A binder for this site on the 8-oxo-dGTP diphosphatase of a Gammaproteobacteria bacterium had to cover a chemically mixed surface. The target's strands offered aliphatic side chains beside a histidine and a tyrosine, while the neighboring loops and helix interspersed greasy and polar groups. Burying the former without leaving the latter short of hydrogen-bond partners was the problem. All structures and binding effects described here came from computational prediction, with nothing measured at the bench.

The target sequence was: MQVVAGILQDADARYLITDRANAKSMQDFWEFPGGKLMQGESTADALSRELNEELGIRITAFEHFFSLEHDYPDIRVAIEFFLVGEWQGKPSGVEGQSLQWVSVDDLGESKLLPADQPLVEALRRR

The starting nanobody was: QVQLVESGGGLVQAGGSLRLSCAASGRTDSIIAMGWFRQAPGKEREFVAAIIRSSGSTYYADSVKGRFTISRDNAKNTVYLQMNSLKPEDTAVYYCAAEEGLLLGLDEELFYQYWGQGTQVTVSS

Co-folded model of the target and the binder:
């Protein structure tokens, strides 16, 4: 299982996170926008598709930043985080989710998924 | 390795209550969440409830919300499922499960590394 997520940063050095209102569990947590790759889809195509579907934007520049991996008994999961440096459009909650722009100092106080904590530490060191 | 042992199953009349227990032993320091799943005869195993070790946050399947309560005893590495207002459709083998992964989804069987052997709950009408 491969997952991609976008790290969008605004002009004030704040990062975009979204709530999990539509999830089946852990609905009280926040996350970076993204989703699973479709079969045969590249990570670039998946990132572009997911951010368009969730935020209504078209990304134009991005680079890989961070990876999380875990081997479950029946599946390997990899999450690839991309710094999104350029996009067209204004991010909005196309699927009805809430959006929040948060400074790196305040990310630690945001209720992000526990899996995202190593990413937050990597962002602090940038 | 982690071993999970369920107990507390049995026969109960509709409207009754049962409390299930799941004791974890072995290398338990890596466990970050525990949950309950159930499987009725001829049906797929389904999510019931889960609890995150660190925060104590709980999550429930819609079919059990308001009737079941998951809880944890930190000192005993044990989780409990208090089942109230039991219905015949709650009849199933109940399985305890434990996760040491990324907490990507507590309702997904694929993300749980350790499973108990199950305990039978039978609710008579």
């Amino acid at each position: 299982m491969q997952v991609v997520a976008g790290i969008l940063q605004d002009a004030d050095a704040r990062y975009l996170i979204t709530d999990r209102a539509n999830a089946k569990s852990m609905q009280d947590f926040w996350e970076f926008p993204g989703g699973k790759l479709m079969q045969g889809e590249s990570t670039a195509d998946a990132l572009s598709r997911e951010l368009n579907e969730e935020l209504g934007i078209r990304i134009t520049a991005f680079e890989h930043f961070f990876s999380l991996e875990h081997d479950y008994p029946d599946i390997r999961v990899a999450i690839e985080f991309f710094l999104v440096g350029e996009w067209q459009g204004k991010p909005s909650g196309v699927e009805g989710q809430s959006l929040q722009w948060v400074s790196v100092d305040d990310l630690g106080e945001s209720k992000l998924l526990p899996a995202d904590q190593p990413l937050v530490e990597a962002l602090r060191r940038r | 390795q982690v071993q999970l042992v369920e107990s507390g199953g049995g026969l109960v009349q509709a409207g009754g209550s049962l409390r299930l227990s799941c004791a974890a032993s072995g290398r338990t320091d890596s466990i970050i969440a525990m949950g309950w799943f159930r499987q009725a005869p001829g049906k797929e195993r389904e999510f019931v409830a889960a609890i995150i070790r660190s925060s104590g946050s709980t999550y429930y399947a819609d079919s059990v919300k308001g009737r079941f309560t998951i809880s944890r005893d930190n000192a005993k590495n044990t989780v409990y499922l208090q089942m109230n207002s039991l219905k015949p459709e709650d009849t199933a083998v109940y399985y305890c499960a434990a996760e040491e992964g990324l907490l990507l989804g507590l309702d997904e069987e694929l993300f749980y590394q350790y499973w108990g052997q199950g305990t039978q709950v039978t609710v008579s009408s």

Numbering runs sequentially along each chain, without an antibody scheme. The nanobody began with CDR2 against the target loop from Ser25 to Phe29, while CDR3 spanned that loop, the strands around Tyr72 and the helix at Pro114.

The first round changed the binder's tyrosine 59 to valine in CDR2 and phenylalanine 111 to methionine in CDR3. The tyrosine had rested against target Ser25, Met26 and Asp28, hydrogen bonding to the aspartate, and the phenylalanine against Met1 and Tyr72. Predicted affinity was far lower, and no reliable binding geometry emerged. Losing two aromatic rings probably removed too much surface, though their contributions could not be separated.

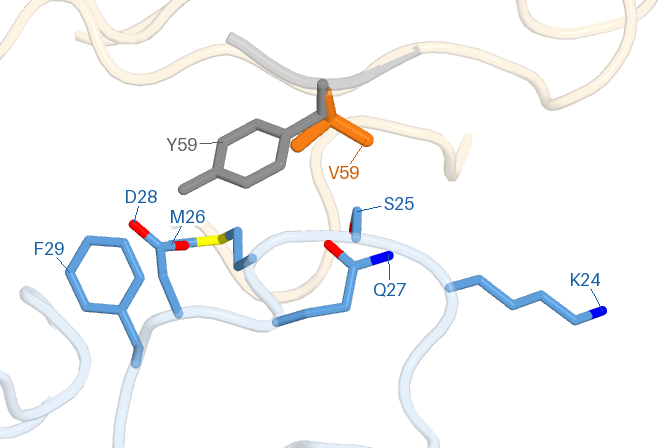
Tyrosine 59 to valine is overlaid on the baseline pose, with the old side chain gray, the new one orange and target residues Lys24 through Phe29 blue. In every panel, a dashed line is a polar contact in that particular model; only those that persist from model to model count as bonds in the text.

Round two, again from the start, paired glycine 101 to leucine with phenylalanine 111 to alanine, both in CDR3. The glycine had only grazed target His70 and Tyr72, while the ring lay against Met1 and Tyr72. This was a much poorer predicted binder, with no dependable placement on the target. Leucine may have crowded the loop, alanine may have left a cavity, or both.

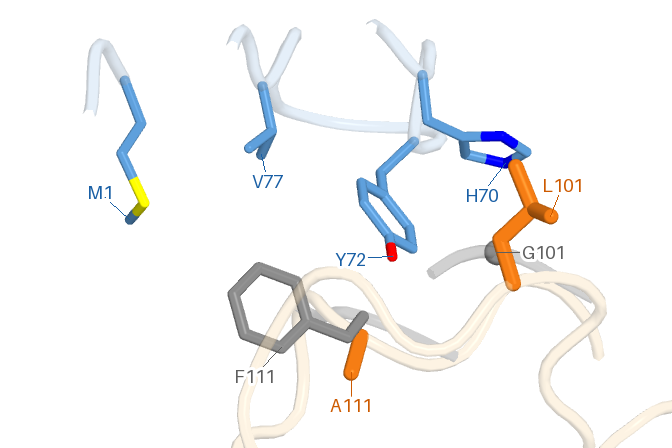
Glycine 101 to leucine and phenylalanine 111 to alanine are overlaid on the baseline pose near target Met1, His70, Tyr72 and Val77.

Round three changed glutamine 113 to aspartate, late in CDR3, where the amide side chain had leaned on target Tyr72 and Pro73. The substitution was computed to be favorable and became the baseline. Asp113 hydrogen bonded to target His70 and contacted both His70 and Tyr72, while binder Leu102 gained target Val77 and Ile79. A short carboxylate is a natural partner for an imidazole, which plausibly outweighed losses around target Ser25.

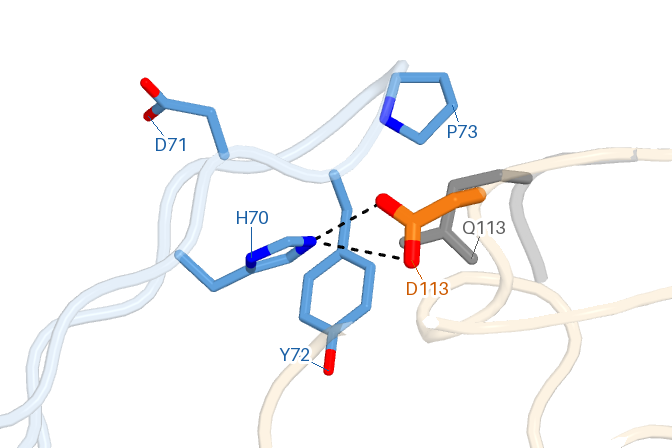
Glutamine 113 to aspartate is shown with target His70, Tyr72 and Pro73.

Next came leucine 103 to glycine, removing a CDR3 side chain that touched target Met26 and Pro114. Predicted affinity was essentially unchanged, and the leucine stayed. Gly103 made only glancing contacts, but binder Leu102 gained a backbone hydrogen bond with target Ala115, and binder Asp107 recovered its bond to target Ser25. These adjustments may have paid for the missing side chain.

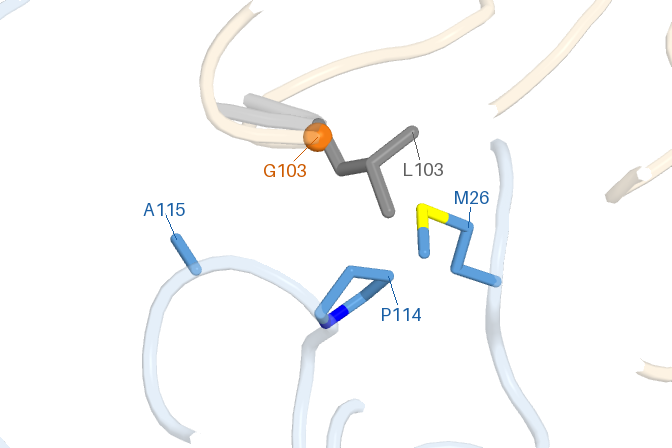
Leucine 103 to glycine appears beside target Met26, Pro114 and Ala115.

Round five combined leucine 110 to glutamate with aspartate 113 to alanine in CDR3. The leucine had skimmed target Tyr72, Asp74 and Ile75, and the aspartate held the bond to His70. Predicted affinity was lower. Glu110 remained peripheral, and Ala113 touched only target Pro73. Loss of the histidine bond was the likeliest cause, given round three, although the glutamate could have contributed.

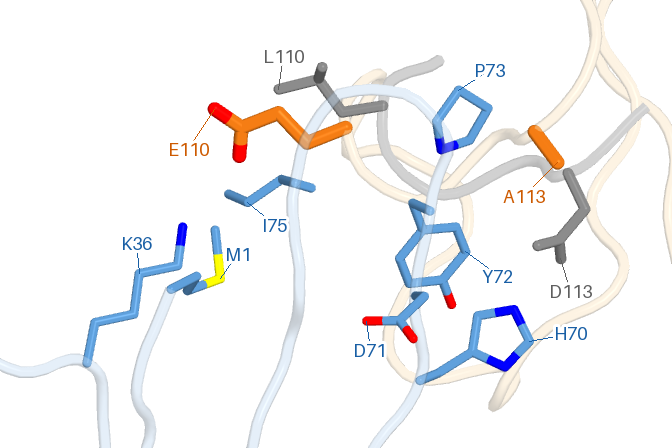
Aspartate 113 to alanine and leucine 110 to glutamate are drawn with target His70, Tyr72, Pro73 and Ile75.

In round six the substitution was tyrosine 112 to methionine, at a CDR3 position that merely brushed target Tyr72 and Pro73. It was computed to be strongly unfavorable. Methionine brushed the same residues, so the contacts did not explain the loss. The ring may have supported the conformation of CDR3 itself.

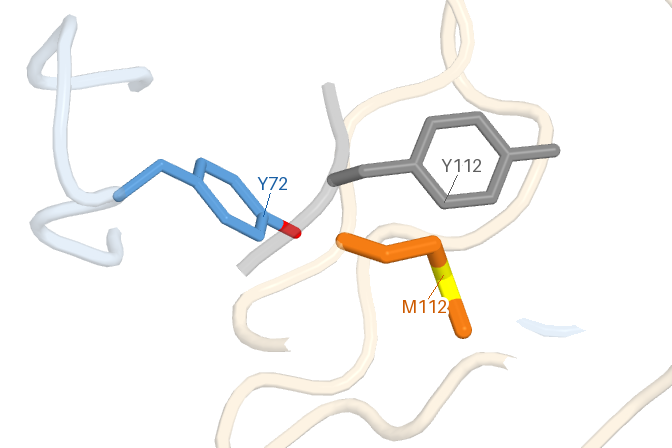
Tyrosine 112 to methionine is shown next to target Tyr72.

Round seven changed leucine 104 to phenylalanine and glycine 105 to leucine in the middle of CDR3. The leucine had contacted target Val77, and the glycine had hardly reached Ser25 and Met26. The variant was a better predicted binder, and both substitutions were carried forward. Phe104 spread across target Met1, Val77 and Ile79, and Leu105 settled against Ser25 and Met26. CDR2 contacts also shifted, with Ile52 trading target Phe29 for Pro114 and Tyr59 losing its bond to Asp28. Greater nonpolar burial was the probable gain, but neither substitution was tested alone.

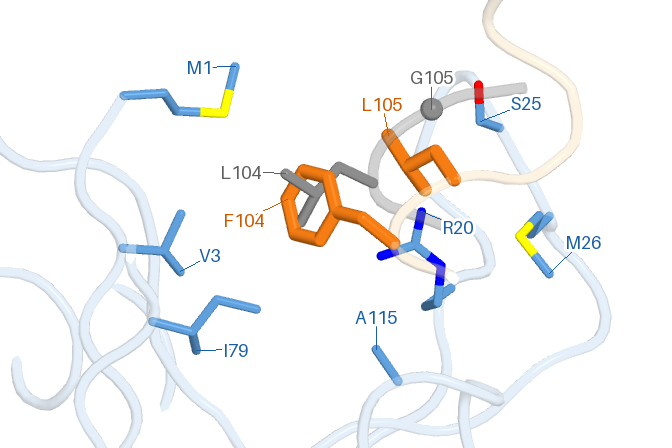
Leucine 104 to phenylalanine and glycine 105 to leucine appear among target Met1, Val3, Ser25, Met26 and Ile79.

Round eight tried leucine 103 to glycine on this new baseline, where the leucine rested on target Pro114 alone. This time predicted affinity was lower. Binder residues 102 and 103 both made backbone hydrogen bonds with target Ala115, but Leu105 lost target Met26 and Glu99 lost its packing against target Tyr72. Perhaps the bulkier loop could no longer adjust without sacrificing other contacts.

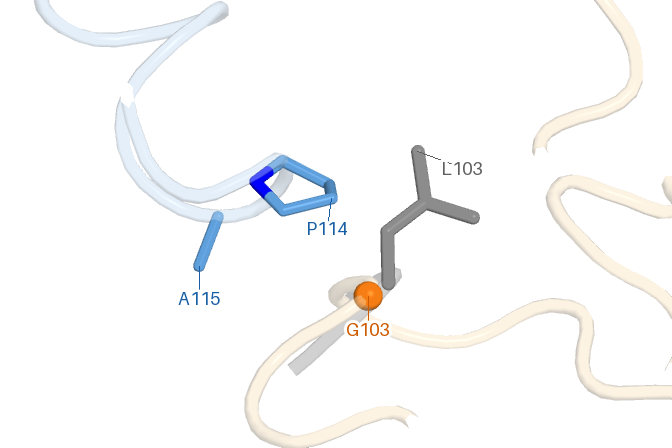
Leucine 103 to glycine is drawn with target Pro114 and Ala115.

Round nine paired glutamate 99 to serine with phenylalanine 111 to glutamine. Both CDR3 residues had engaged target Tyr72, the glutamate through a hydrogen bond, and the ring also covered Ile75 and Val77. The pair was computed to be highly unfavorable, leaving the binding mode uncertain. Weakening polar and nonpolar contacts to the same tyrosine was a plausible cause.

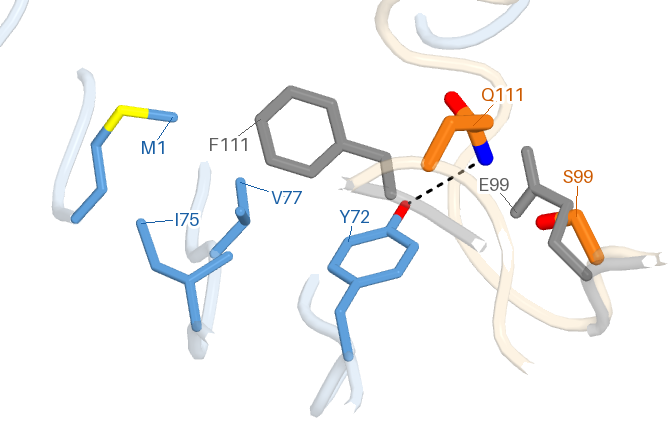
Phenylalanine 111 to glutamine and glutamate 99 to serine are shown with target Tyr72, Ile75 and Val77.

The tenth round changed tyrosine 59 to glutamine and leucine 110 to phenylalanine. The tyrosine now lay against target Phe29, while the leucine still skimmed Tyr72, Asp74 and Ile75. The result was a far poorer predicted binder. Gln59 only grazed target Met26, and Phe110 found no firm contact, so an aromatic pairing seemed to have been surrendered for little return.

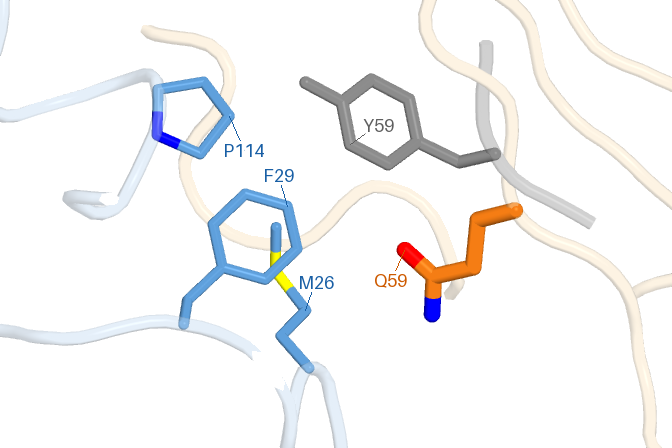
Tyrosine 59 to glutamine appears with target Met26, Phe29 and Pro114.

Round eleven combined glutamate 99 to asparagine with glycine 101 to threonine. The glutamate had bonded to target Tyr72, and the glycine sat lightly against His70 and Tyr72. Predicted affinity was much lower, and the complex could not be modelled with confidence. Loss of the carboxylate could have been responsible, as could a branched side chain where the loop had none.

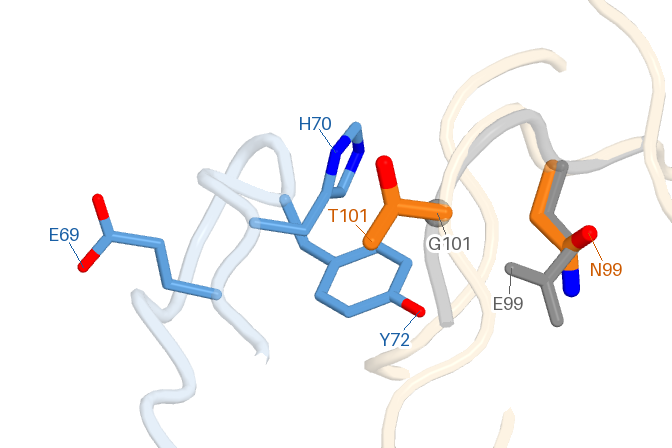
Glycine 101 to threonine and glutamate 99 to asparagine are overlaid on the baseline pose near target Glu69, His70 and Tyr72.

Round twelve changed serine 57 to aspartate, at a CDR2 position without persistent target contact. It was computed to be about neutral and was not kept. The aspartate found no partner either, presumably leaving its charge in solvent.

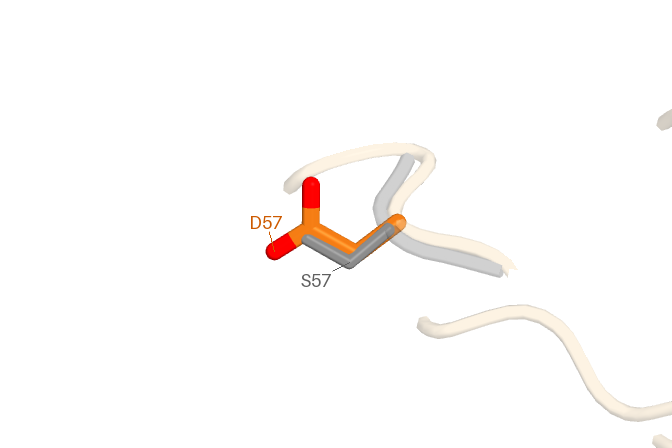
Serine 57 to aspartate is shown with no target residue near enough to draw.

In round thirteen, leucine 103 to valine shortened the side chain resting on target Pro114. Predicted affinity was far lower. Valine still touched the proline, although binder Phe104 lost target Val77. The contacts hardly accounted for so large a drop, but branching next to the backbone may have distorted the loop.

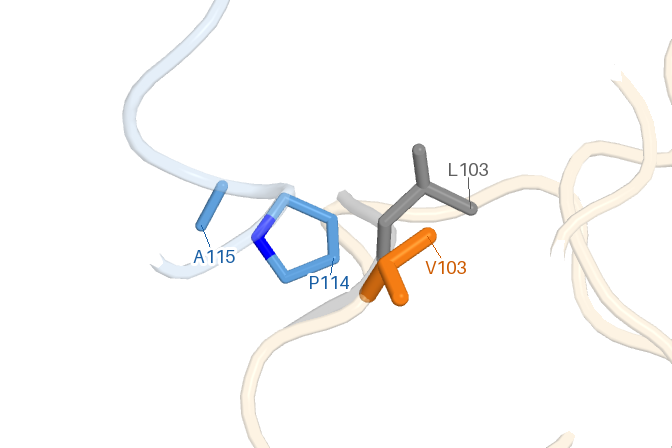
Leucine 103 to valine is drawn beside target Pro114 and Ala115.

Round fourteen introduced leucine 103 to phenylalanine and phenylalanine 111 to tyrosine. The former residue had contacted target Pro114, the latter Tyr72, Ile75 and Val77. This was a much poorer predicted binder, for which no trustworthy arrangement was found. The ring at 103 may have been too large, or the hydroxyl at 111 costly to bury.

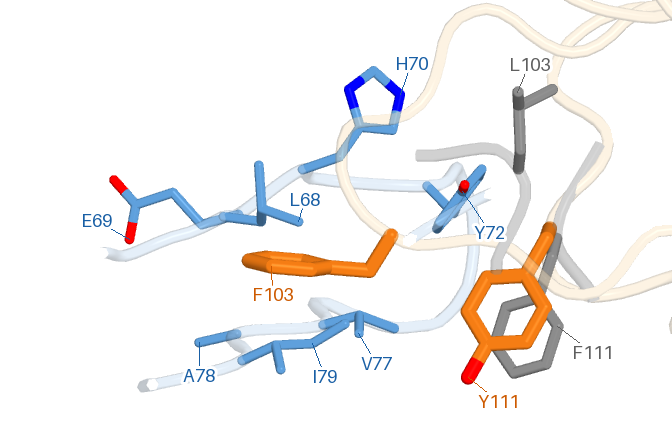
Phenylalanine 111 to tyrosine and leucine 103 to phenylalanine are overlaid on the baseline pose with target Leu68, His70, Tyr72, Val77 and Ile79.

Round fifteen changed leucine 102 to tryptophan and leucine 103 to isoleucine. Leu102 had lain along target Leu68, Glu69, His70 and Val77, its backbone bonded to Tyr72, with Leu103 on Pro114. The combination was computed to be unfavorable. Trp102 kept that bond and the Leu68 contact but otherwise turned to target Pro114, Ala115, Gln117 and Pro118, while Ile103 scarcely touched anything. The indole apparently fitted the strands poorly and displaced its neighbor.

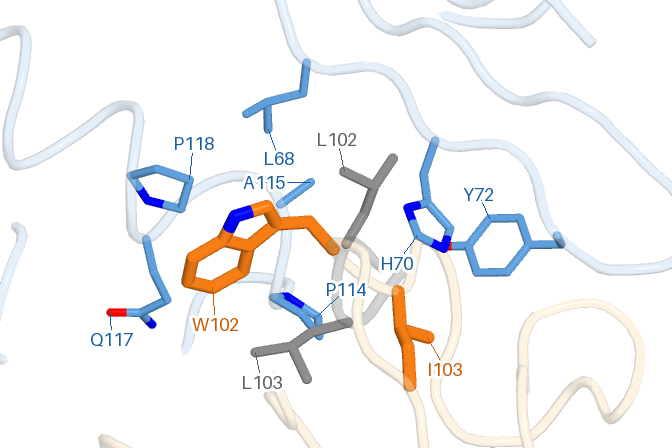
Leucine 102 to tryptophan and leucine 103 to isoleucine appear with target Leu68, Tyr72, Pro114, Ala115 and Pro118.

Round sixteen paired glutamate 99 to aspartate with leucine 102 to isoleucine. Both residues had hydrogen bonded to target Tyr72, and the leucine also covered Leu68, Glu69, His70 and Val77. Predicted affinity was higher, and the pair entered the baseline. Asp99 preserved its bond, Ile102 kept the leucine's contacts while adding packing against target Tyr72, and binder Tyr59 gained target Pro114. A snugger fit around the target tyrosine seemed likely, though the credit could not be divided.

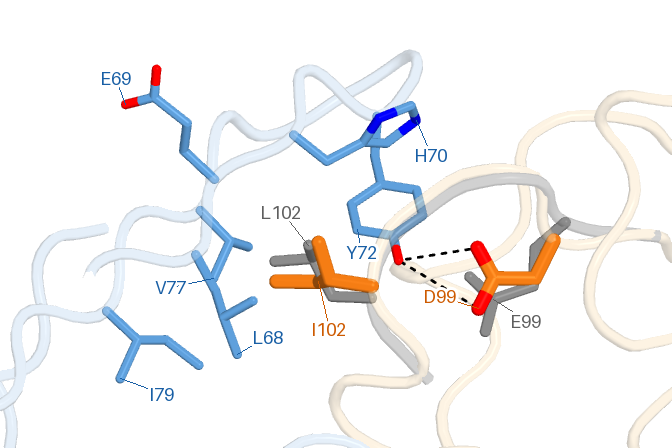
Leucine 102 to isoleucine and glutamate 99 to aspartate are shown with target Leu68, Glu69, His70, Tyr72 and Val77.

Round seventeen combined leucine 103 to isoleucine with aspartate 107 to serine in CDR3. The leucine had touched target Pro114 and shared a backbone hydrogen bond with Ala115. The aspartate had lain against target Ser25 and bonded to the Met26 backbone. The variant was a far poorer predicted binder, with no well-defined orientation. Branching at 103 was suspect, as with valine, but serine may also have failed to hold the target loop.

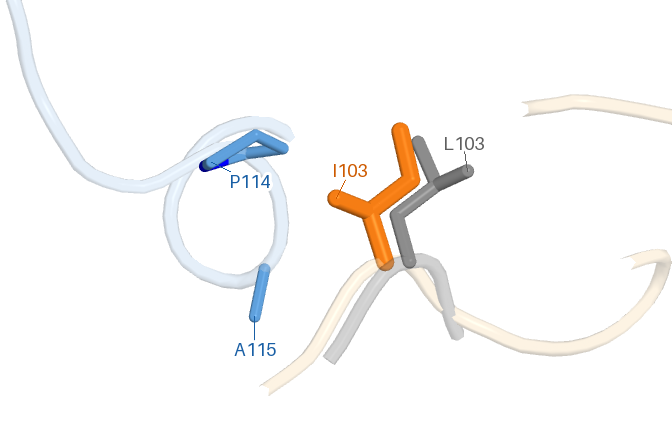
Leucine 103 to isoleucine is drawn with target Pro114 and Ala115.

Round eighteen changed aspartate 99 to glutamine, replacing a side chain that contacted and hydrogen bonded to target Tyr72. It was computed to be strongly unfavorable. Gln99 lost the bond and only grazed the ring, and binder Tyr59 lost target Pro114. Since the similarly sized glutamate had made that bond, the carboxylate probably mattered more than length.

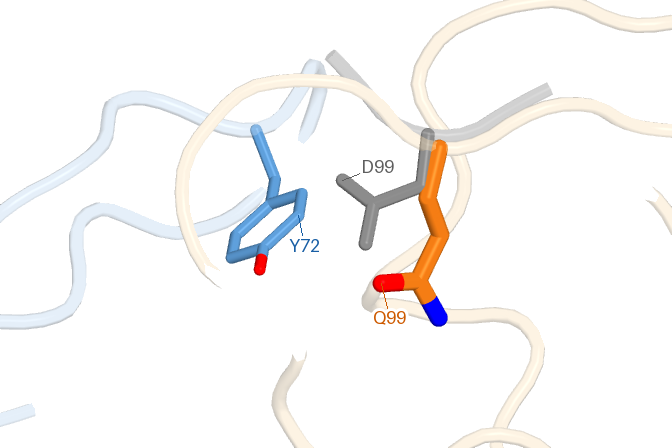
Aspartate 99 to glutamine appears beside target Tyr72.

The best design was that of round sixteen, a far better predicted binder than the start, with a confidently modelled interface. It carried glutamate 99 to aspartate, leucine 102 to isoleucine, leucine 104 to phenylalanine, glycine 105 to leucine and glutamine 113 to aspartate.

Its sequence was: QVQLVESGGGLVQAGGSLRLSCAASGRTDSIIAMGWFRQAPGKEREFVAAIIRSSGSTYYADSVKGRFTISRDNAKNTVYLQMNSLKPEDTAVYYCAADEGILFLLDEELFYDYWGQGTQVTVSS

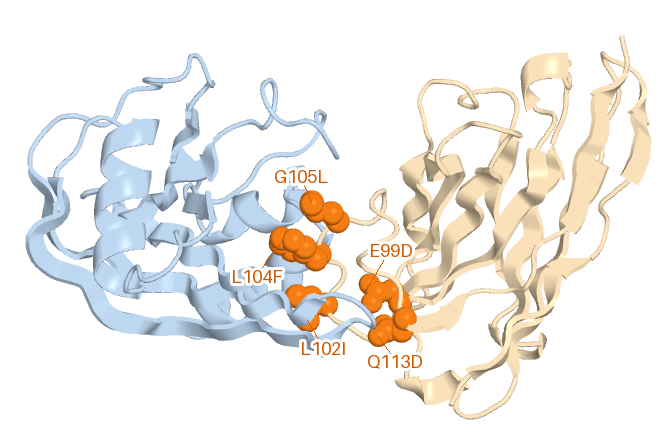
The whole final complex is shown with the target pale blue, the binder pale orange and the side chains that differ from the start as orange spheres.

The predictions favored a binder whose CDR3 surrounded target Tyr72 and His70, with a carboxylate at binder position 99 for the tyrosine and an aspartate at 113 for the histidine. They also favored fitted hydrophobic side chains: isoleucine at 102 along the strands, phenylalanine at 104 over target Met1, Val77 and Ile79, phenylalanine at 111 over Tyr72, Ile75 and Val77, and leucines at 103 and 105 against Pro114 and Met26, respectively. At the rim of the final model, binder Tyr59 covered target Phe29 and Pro114, binder Asp107 and Glu108 hydrogen bonded to the target's Ser25–Met26 segment, and framework Lys65 formed a salt bridge with target Asp28.

Single substitutions argued against glutamine at binder position 99, valine at 103, glycine at 103 once its neighbors were enlarged, and methionine in place of Tyr112, however little that tyrosine touched. Paired substitutions suggested, less directly, keeping binder Tyr59, Gly101, Asp107 and Phe111 and avoiding tryptophan at 102. Added bulk raised predicted affinity only at 104 and 105 together, where it met nonpolar target surface that the smaller residues had covered incompletely.